Designing a minibinder against Halanaerobium CheW

The binder covers a patch of β-strands, the long loop beside them and part of the C-terminal tail of the purine-binding chemotaxis protein CheW from Halanaerobium. All structures and outcomes described here are computed predictions, with no binding measurements behind them.

Target sequence: MSKDNNDLSRKQYITFSLGQERYGIELNEGKEILLPPEITRVPNTPDYVKGVINLRGGVITILDFKDILGIEKNKNDGYKKEENRIIITTIGNITSGFMVDQMQGILTLAGEDIEKENKNEMKSEFIKGIYTEANNVIPIIDLKRLISSRKEAI

Starting binder, a helical chain of 71 residues: MNEELKFYFMIFIAIFIQFSDYFEDNWEEFVDEFIDLIEEKSGEEFDEEEFEELKDLFKELAEEILKKKQQ

Modelled complex:
Amino acid sequence: MSKDNNDLSRKQYITFSLGQERYGIELNEGKEILLPPEITRVPNTPDYVKGVINLRGGVITILDFKDILGIEKNKNDGYKKEENRIIITTIGNITSGFMVDQMQGILTLAGEDIEKENKNEMKSEFIKGIYTEANNVIPIIDLKRLISSRKEAI
Amino acid sequence: MNEELKFYFMIFIAIFIQFSDYFEDNWEEFVDEFIDLIEEKSGEEFDEEEFEELKDLFKELAEEILKKKQQ
Repeated sequence: MSKDNNDLSRKQYITFSLGQERYGIELNEGKEILLPPEITRVPNTPDYVKGVINLRGGVITILDFKDILGIEKNKNDGYKKEENRIIITTIGNITSGFMVDQMQGILTLAGEDIEKENKNEMKSEFIKGIYTEANNVIPIIDLKRLISSRKEAI
Repeated sequence: MNEELKFYFMIFIAIFIQFSDYFEDNWEEFVDEFIDLIEEKSGEEFDEEEFEELKDLFKELAEEILKKKQQ
């Protein structure tokens, strides 16, 4: 049987909505999903910084995926605030929270199910692949690259 | 230093390190606004002397963070 040399190609992805679009991150990058607590706004921070929360005595910076990815925010969008969630992620030693509009379940995908993203696309620099299901396009976010781009000054 | 103030130092460090490029040229303004945040959220009213001490501490911390960034 020649196909059994790498049988770990399938991965699970947490999916969620950002506006009218569905996105995913690798399941192993998401450590915890919270109902959003009161977020402490820290003035004079970049626009994509929602603020911070106290999670079990630690400070977690809460970021807005829509601002980072350049997704348009519509004031009259029909999403419901009570469906908002924060996904706590840990990449290396950096723990961050990301606000999402609505959790949309878990997908299990093989590597061949995901088309590689064109690296010359400026709005897609944080997208590492795309899964297409019928008429639904689900970009997979490259959290490692996204977090690294926020720390270049270190 | 009480536990609440320690938490605000943790916030300052986390934000300033994570976004140091953003603050390089205007970090003094951030320090001023951050001390105002502490006063607002803690319910403490710092007198003028306490305010200046906090400002000096955060200024030194910001300078140390920026200095390490250049190494």

Each variant is built on and compared with the template, the leading design at that point, beginning with this one.

1. I15L and L37F alter two aliphatic binder residues: I15 in helix 1 rests on target V52, and L37 in helix 3 grazes target R41 and P43. The variant is expected to be a stronger binder and becomes the template. L15 now meets target V42 and T45, while F37 covers T40, V42 and P43. Binder E33 gains a hydrogen bond to target N44, although binder F23 loosens. Better burial of the target loop around V42 probably helps, but the credit cannot be divided.

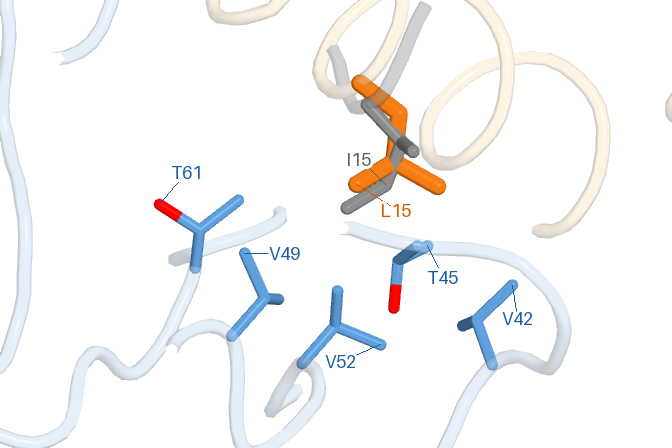
I15L beside target V42, T45, V49, V52 and T61, with the old side chain gray, the new one orange and target residues blue. Throughout, dashed lines are the polar contacts of just the one model drawn; the discussion ignores those that don't recur across predictions.

2. F7L, L15M, D21S and Y22F come together. On the target, F7 touches N54 and V59, L15 touches V42 and T45, D21 touches K151 and E152, and Y22 lies on T45 and P46. A weaker binder is expected, so the template stays. L7 hardly reaches its partners, M15 trades T45 for T61, and F22 lacks a main-chain hydrogen bond that Y22 made to target I154. These losses may outweigh S21's new bonds to the target backbone.

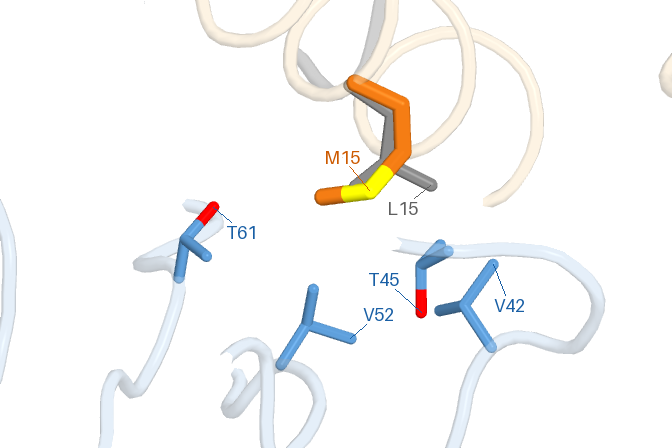
L15M with target V42, T45, V52 and T61.

3. S20P, in helix 2, and E29S, in helix 3, replace residues with no lasting hold on the target. This pair is expected to give a stronger binder, and both are carried forward. P20 sits against target K151, S29 brushes target N44, and binder Y22 gains a hydrogen bond to N44. Proline suits the start of a helix and may steady this one while supplying a nonpolar contact.

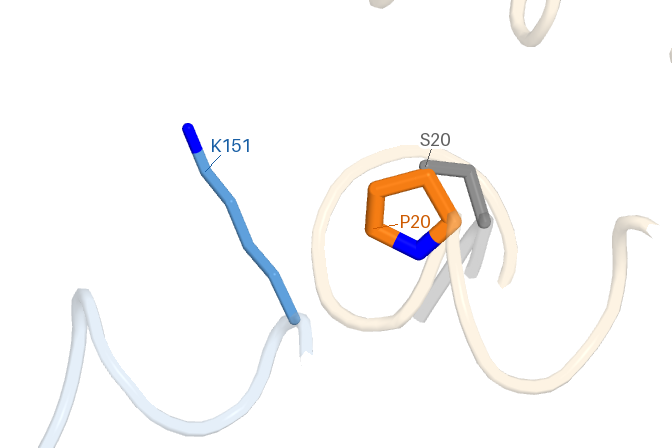
S20P next to target K151.

4. F23L shrinks a residue that skims target N44 and T45, while E33R reverses the charge of one that hydrogen-bonds to N44. The result is expected to be a much weaker binder and is set aside. L23 only grazes N44, R33 touches it without the bond, and binder Y22 loses it altogether. Arginine cannot accept hydrogen bonds as glutamate does, which may unravel this polar cluster.

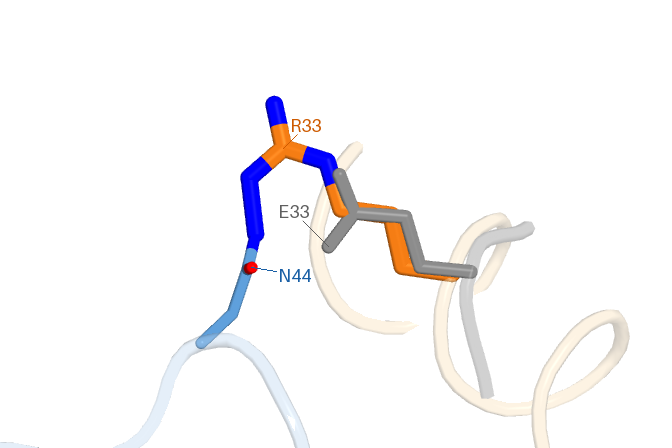
E33R next to target N44.

5. F23N and F34Y add polarity to F23, lightly touching target N44 and T45, and F34, which rests on target V42. The expectation is a far weaker binder, and neither is kept. The variant cannot be placed reliably on the target, leaving no contacts to interpret. Polar groups may be costly to bury here, whether against V42 or within the binder.

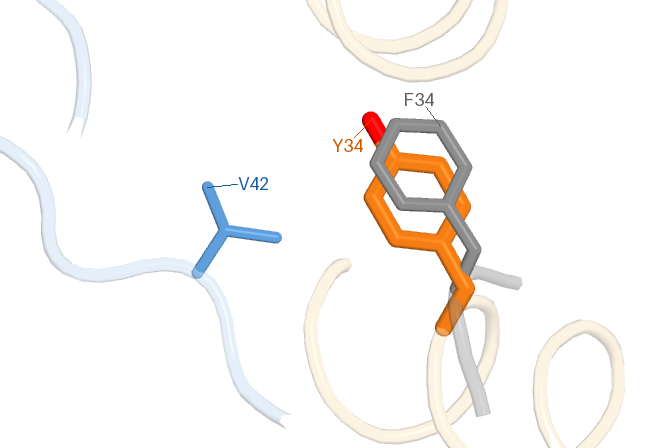
F34Y next to target V42.

6. M10Q and I11V act on helix 1, where M10 lies over target G58 and V59, and I11 over V52 and V59. The variant is expected to bind about as well as the template, which stays. V11 keeps both partners, whereas Q10 only skims target G57 and V59. A smaller hydrophobic residue seems adequate at 11, and methionine's contact appears dispensable.

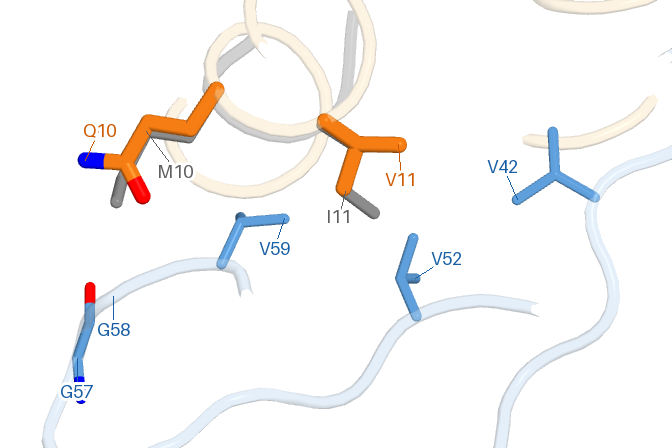
I11V and M10Q with target V42, V52, G57, G58 and V59.

7. F7Q and I11P replace the ring on target N54 and V59 and the branched chain on V52 and V59. This is expected to be a much weaker binder, so the template stands. No dependable bound arrangement emerges. Proline within a helix removes a backbone hydrogen bond, and glutamine gives up nonpolar surface, so either could dislodge helix 1.

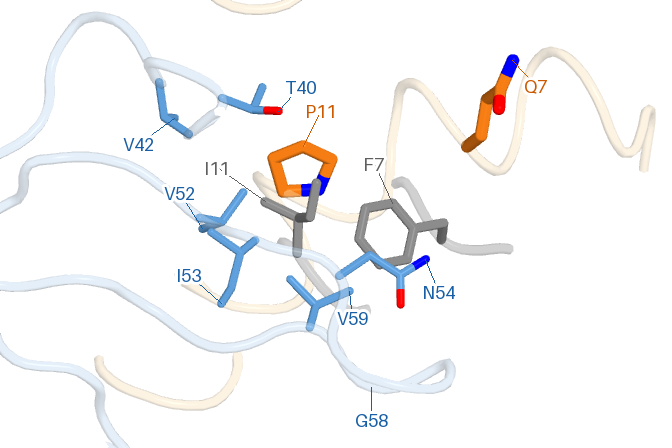
I11P and F7Q with target residues including V52, N54, G58 and V59.

8. L15T and Y22R both face the target loop: L15 contacts V42 and T45, while Y22 lies along N44, T45 and P46, hydrogen-bonding to the first two. A far weaker binder is expected, and the pair is dropped. Again the binding pose is uncertain. A short polar residue and a flexible charged one are probably poor replacements for the surfaces that cover this loop.

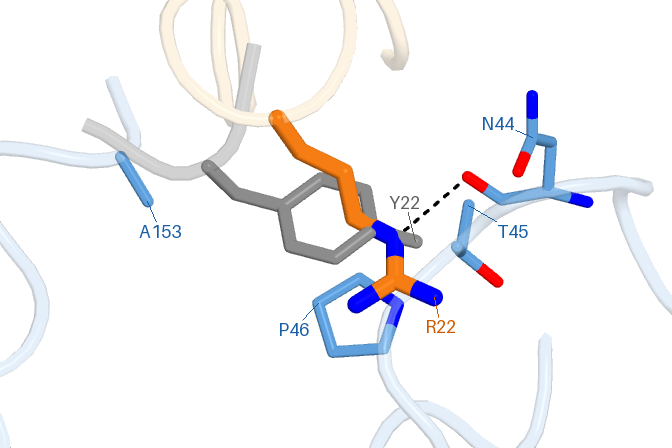
Y22R with target N44, T45, P46 and A153.

9. F7Y, A14V, Y22W and N26R each enlarge a side chain. F7 contacts target N54 and V59, A14 just reaches V59 and T61, Y22 covers N44 through P46, and N26 grazes N44. Together they are expected to make a stronger binder, which becomes the template. Y7 keeps its packing and adds a hydrogen bond to the N54 backbone, V14 settles onto V59, and W22 covers the loop while bonding to the N44 backbone. R26 remains marginal. Hydrogen-bonding rings and snugger packing plausibly help, though no substitution is isolated.

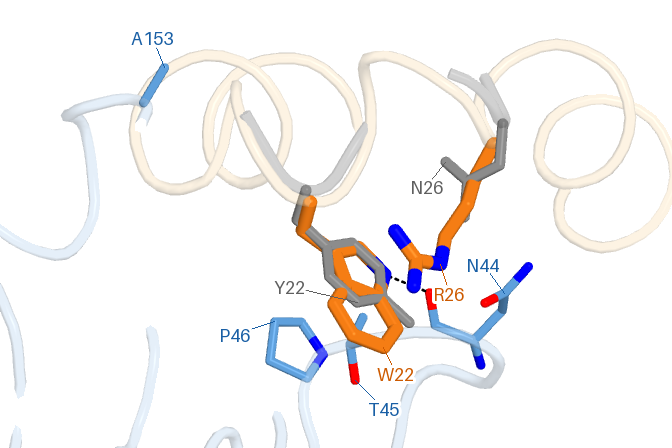
Y22W and N26R with target N44, T45, P46 and A153.

10. The next variant combines I17A, P20S, W22Y and K69L. Target K151 is grazed by I17, contacted by P20 and hydrogen-bonded through its backbone by K69, while W22 covers target N44 through P46. It is expected to be a weaker binder and is not adopted. S20 lets go, Y22 bonds to the T45 backbone but misses N44, and L69 exchanges its hydrogen bond for contact with target I154. Binder D21 also loses its bond to target A153. A looser grip on both tail and loop may be responsible.

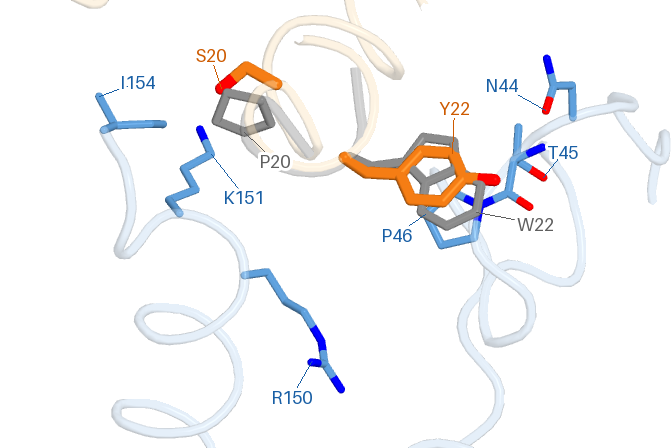
W22Y and P20S with target residues including N44, T45, P46 and K151.

11. L15I, D21E, R26Y and F30Y follow. L15 contacts target V42 and T45, D21 touches E152 and bonds to the A153 backbone, R26 grazes N44, and F30 rests on V42 and N44. The template is retained, since the variant is expected to be a weaker binder. Y26 and Y30 hydrogen-bond to target N44 and the P43 backbone, respectively. However, binder positions 15, 30 and 34 all ease away from V42, and the longer E21 touches only K151. The new bonds apparently do not repay these losses.

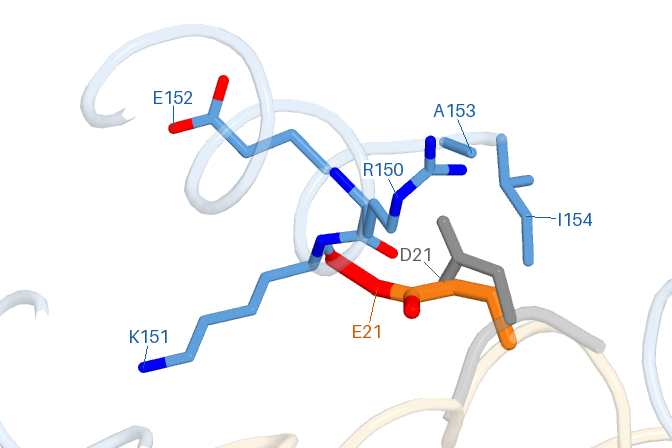
D21E with target R150, K151, E152, A153 and I154.

12. M10Q is paired with F34H, changing the residue over target G58 and V59 and the ring on target V42. This combination is expected to be a much weaker binder and is discarded. Q10 still meets V59, but H34 hardly reaches V42, and binder P20 loses target K151. Because M10Q was tolerated in variant 6, the smaller, more polar histidine is the likelier cause.

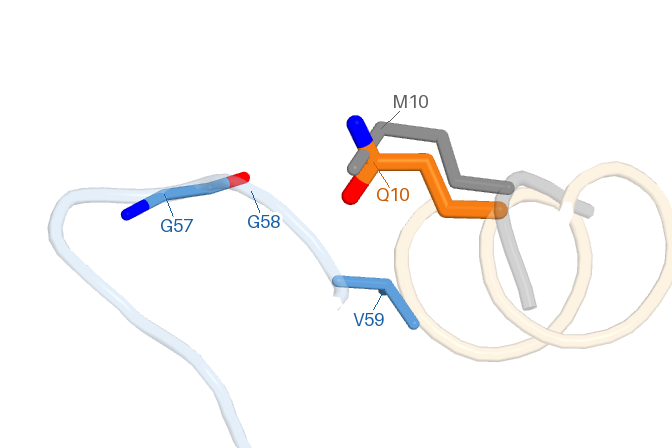
M10Q with target G57, G58 and V59.

13. M10Q, again at target G58 and V59, accompanies D47S, in a binder loop that does not engage the target. Neither a stronger nor a weaker binder is expected, and the template stays. Q10 brushes target G57 and V59, and S47 remains uninvolved, suggesting that the interface depends little on either position.

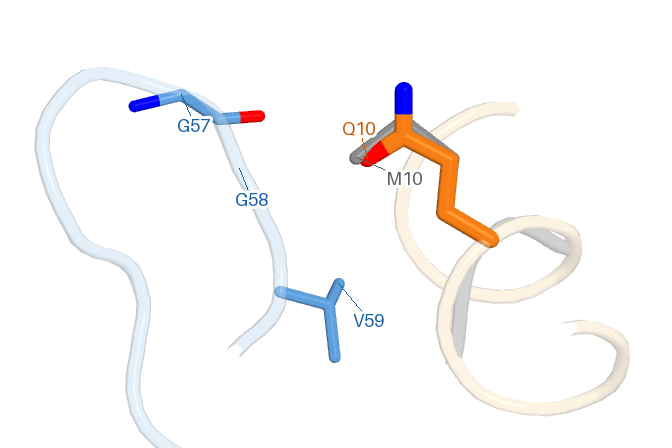
M10Q beside target G57, G58 and V59.

14. Here M10Q joins W27L. M10 covers target G58 and V59, whereas W27 in helix 3 has no regular target partner. Expected binding is essentially unchanged, so neither is adopted. Q10 retains V59, L27 stays off the target, and binder F23 picks up target T45. The large ring at 27 seems unnecessary for the modelled interface.

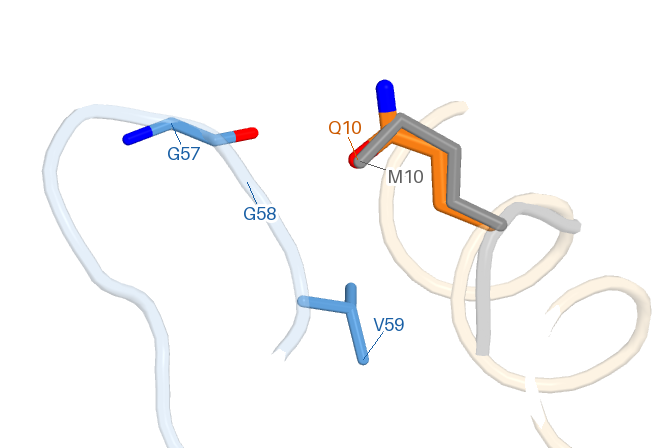
M10Q near target G57, G58 and V59.

15. Y7F, F19M, D21L and R26H are made together. Y7 and D21 hydrogen-bond to the backbone of target N54 and A153, respectively; F19 nestles among target P46, Y48, V49, L63 and R150; and R26 grazes N44. The variant is expected to be a far weaker binder, leaving the template in place. F7 and L21 lose those bonds, M19 reaches only P46 and V49, and H26 stays marginal. An underfilled pocket probably compounds the missing hydrogen bonds.

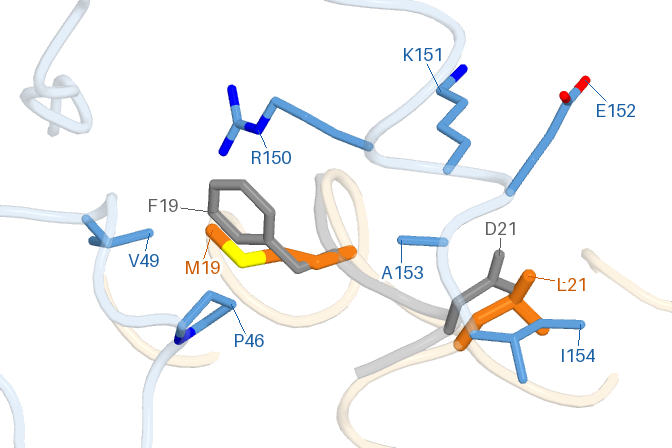
F19M and D21L with target residues including P46, V49, R150, E152 and A153.

16. M10Q, over target G58 and V59, is combined with E63K, a charge reversal at a helix 4 position with no persistent target contact. An equally strong binder is expected, roughly speaking, and the template stays. Q10 keeps V59 and K63 finds no partner, while binder D21 slips from target A153 without evident cost.

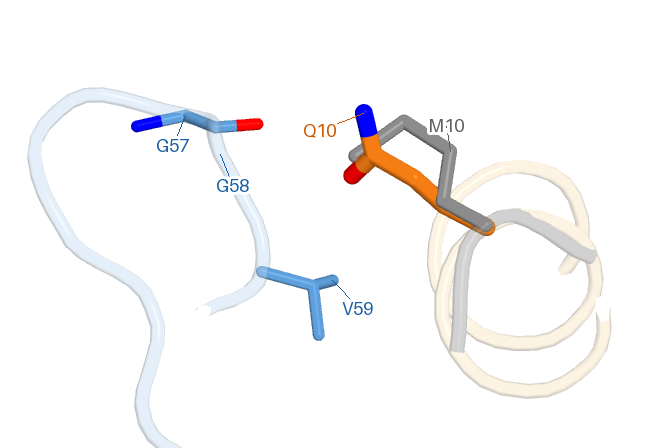
M10Q alongside target G57, G58 and V59.

The best design overall is variant 9, carrying F7Y, A14V, I15L, S20P, Y22W, N26R, E29S and L37F. Its interface is confidently modelled, and it is expected to be a much stronger binder than the starting design.

Final sequence: MNEELKYYFMIFIVLFIQFPDWFEDRWESFVDEFIDFIEEKSGEEFDEEEFEELKDLFKELAEEILKKKQQ

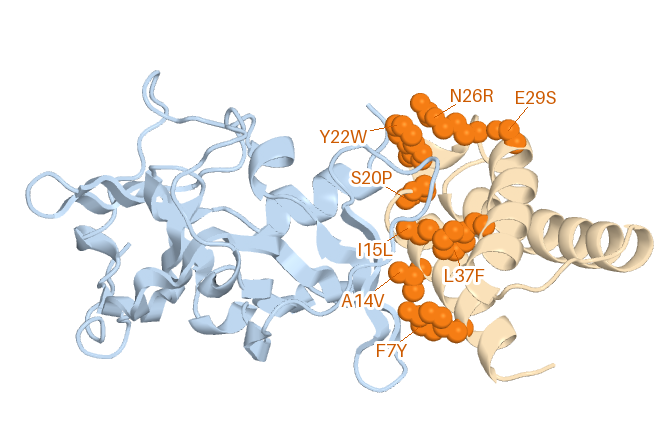
The final complex, with the target pale blue, the binder pale orange and side chains that differ from the start as orange spheres.

The predictions favor a broad nonpolar face held by hydrogen bonds, many to the target's backbone, although these preferences are inferred from substitutions made in groups. Over target V52, N54 and V59, they favor tyrosine at binder position 7 and compact hydrophobic residues at 11 and 14. Around target V42, they favor leucine at 15 and phenylalanines at 30, 34 and 37. Binder F19 fills the pocket by target P46 and V49, while W22 and E33 hold target N44. Binder P20, D21 and K69 secure the target's tail, and the untested Q18 bonds to target T61 and T95.

Binder positions 10, 27, 47 and 63 tolerate the substitutions tried. The changes to avoid, on these predictions, are proline within helix 1, polar replacements facing V42, loss of the ring at 7, 19 or 22, and arginine at 33.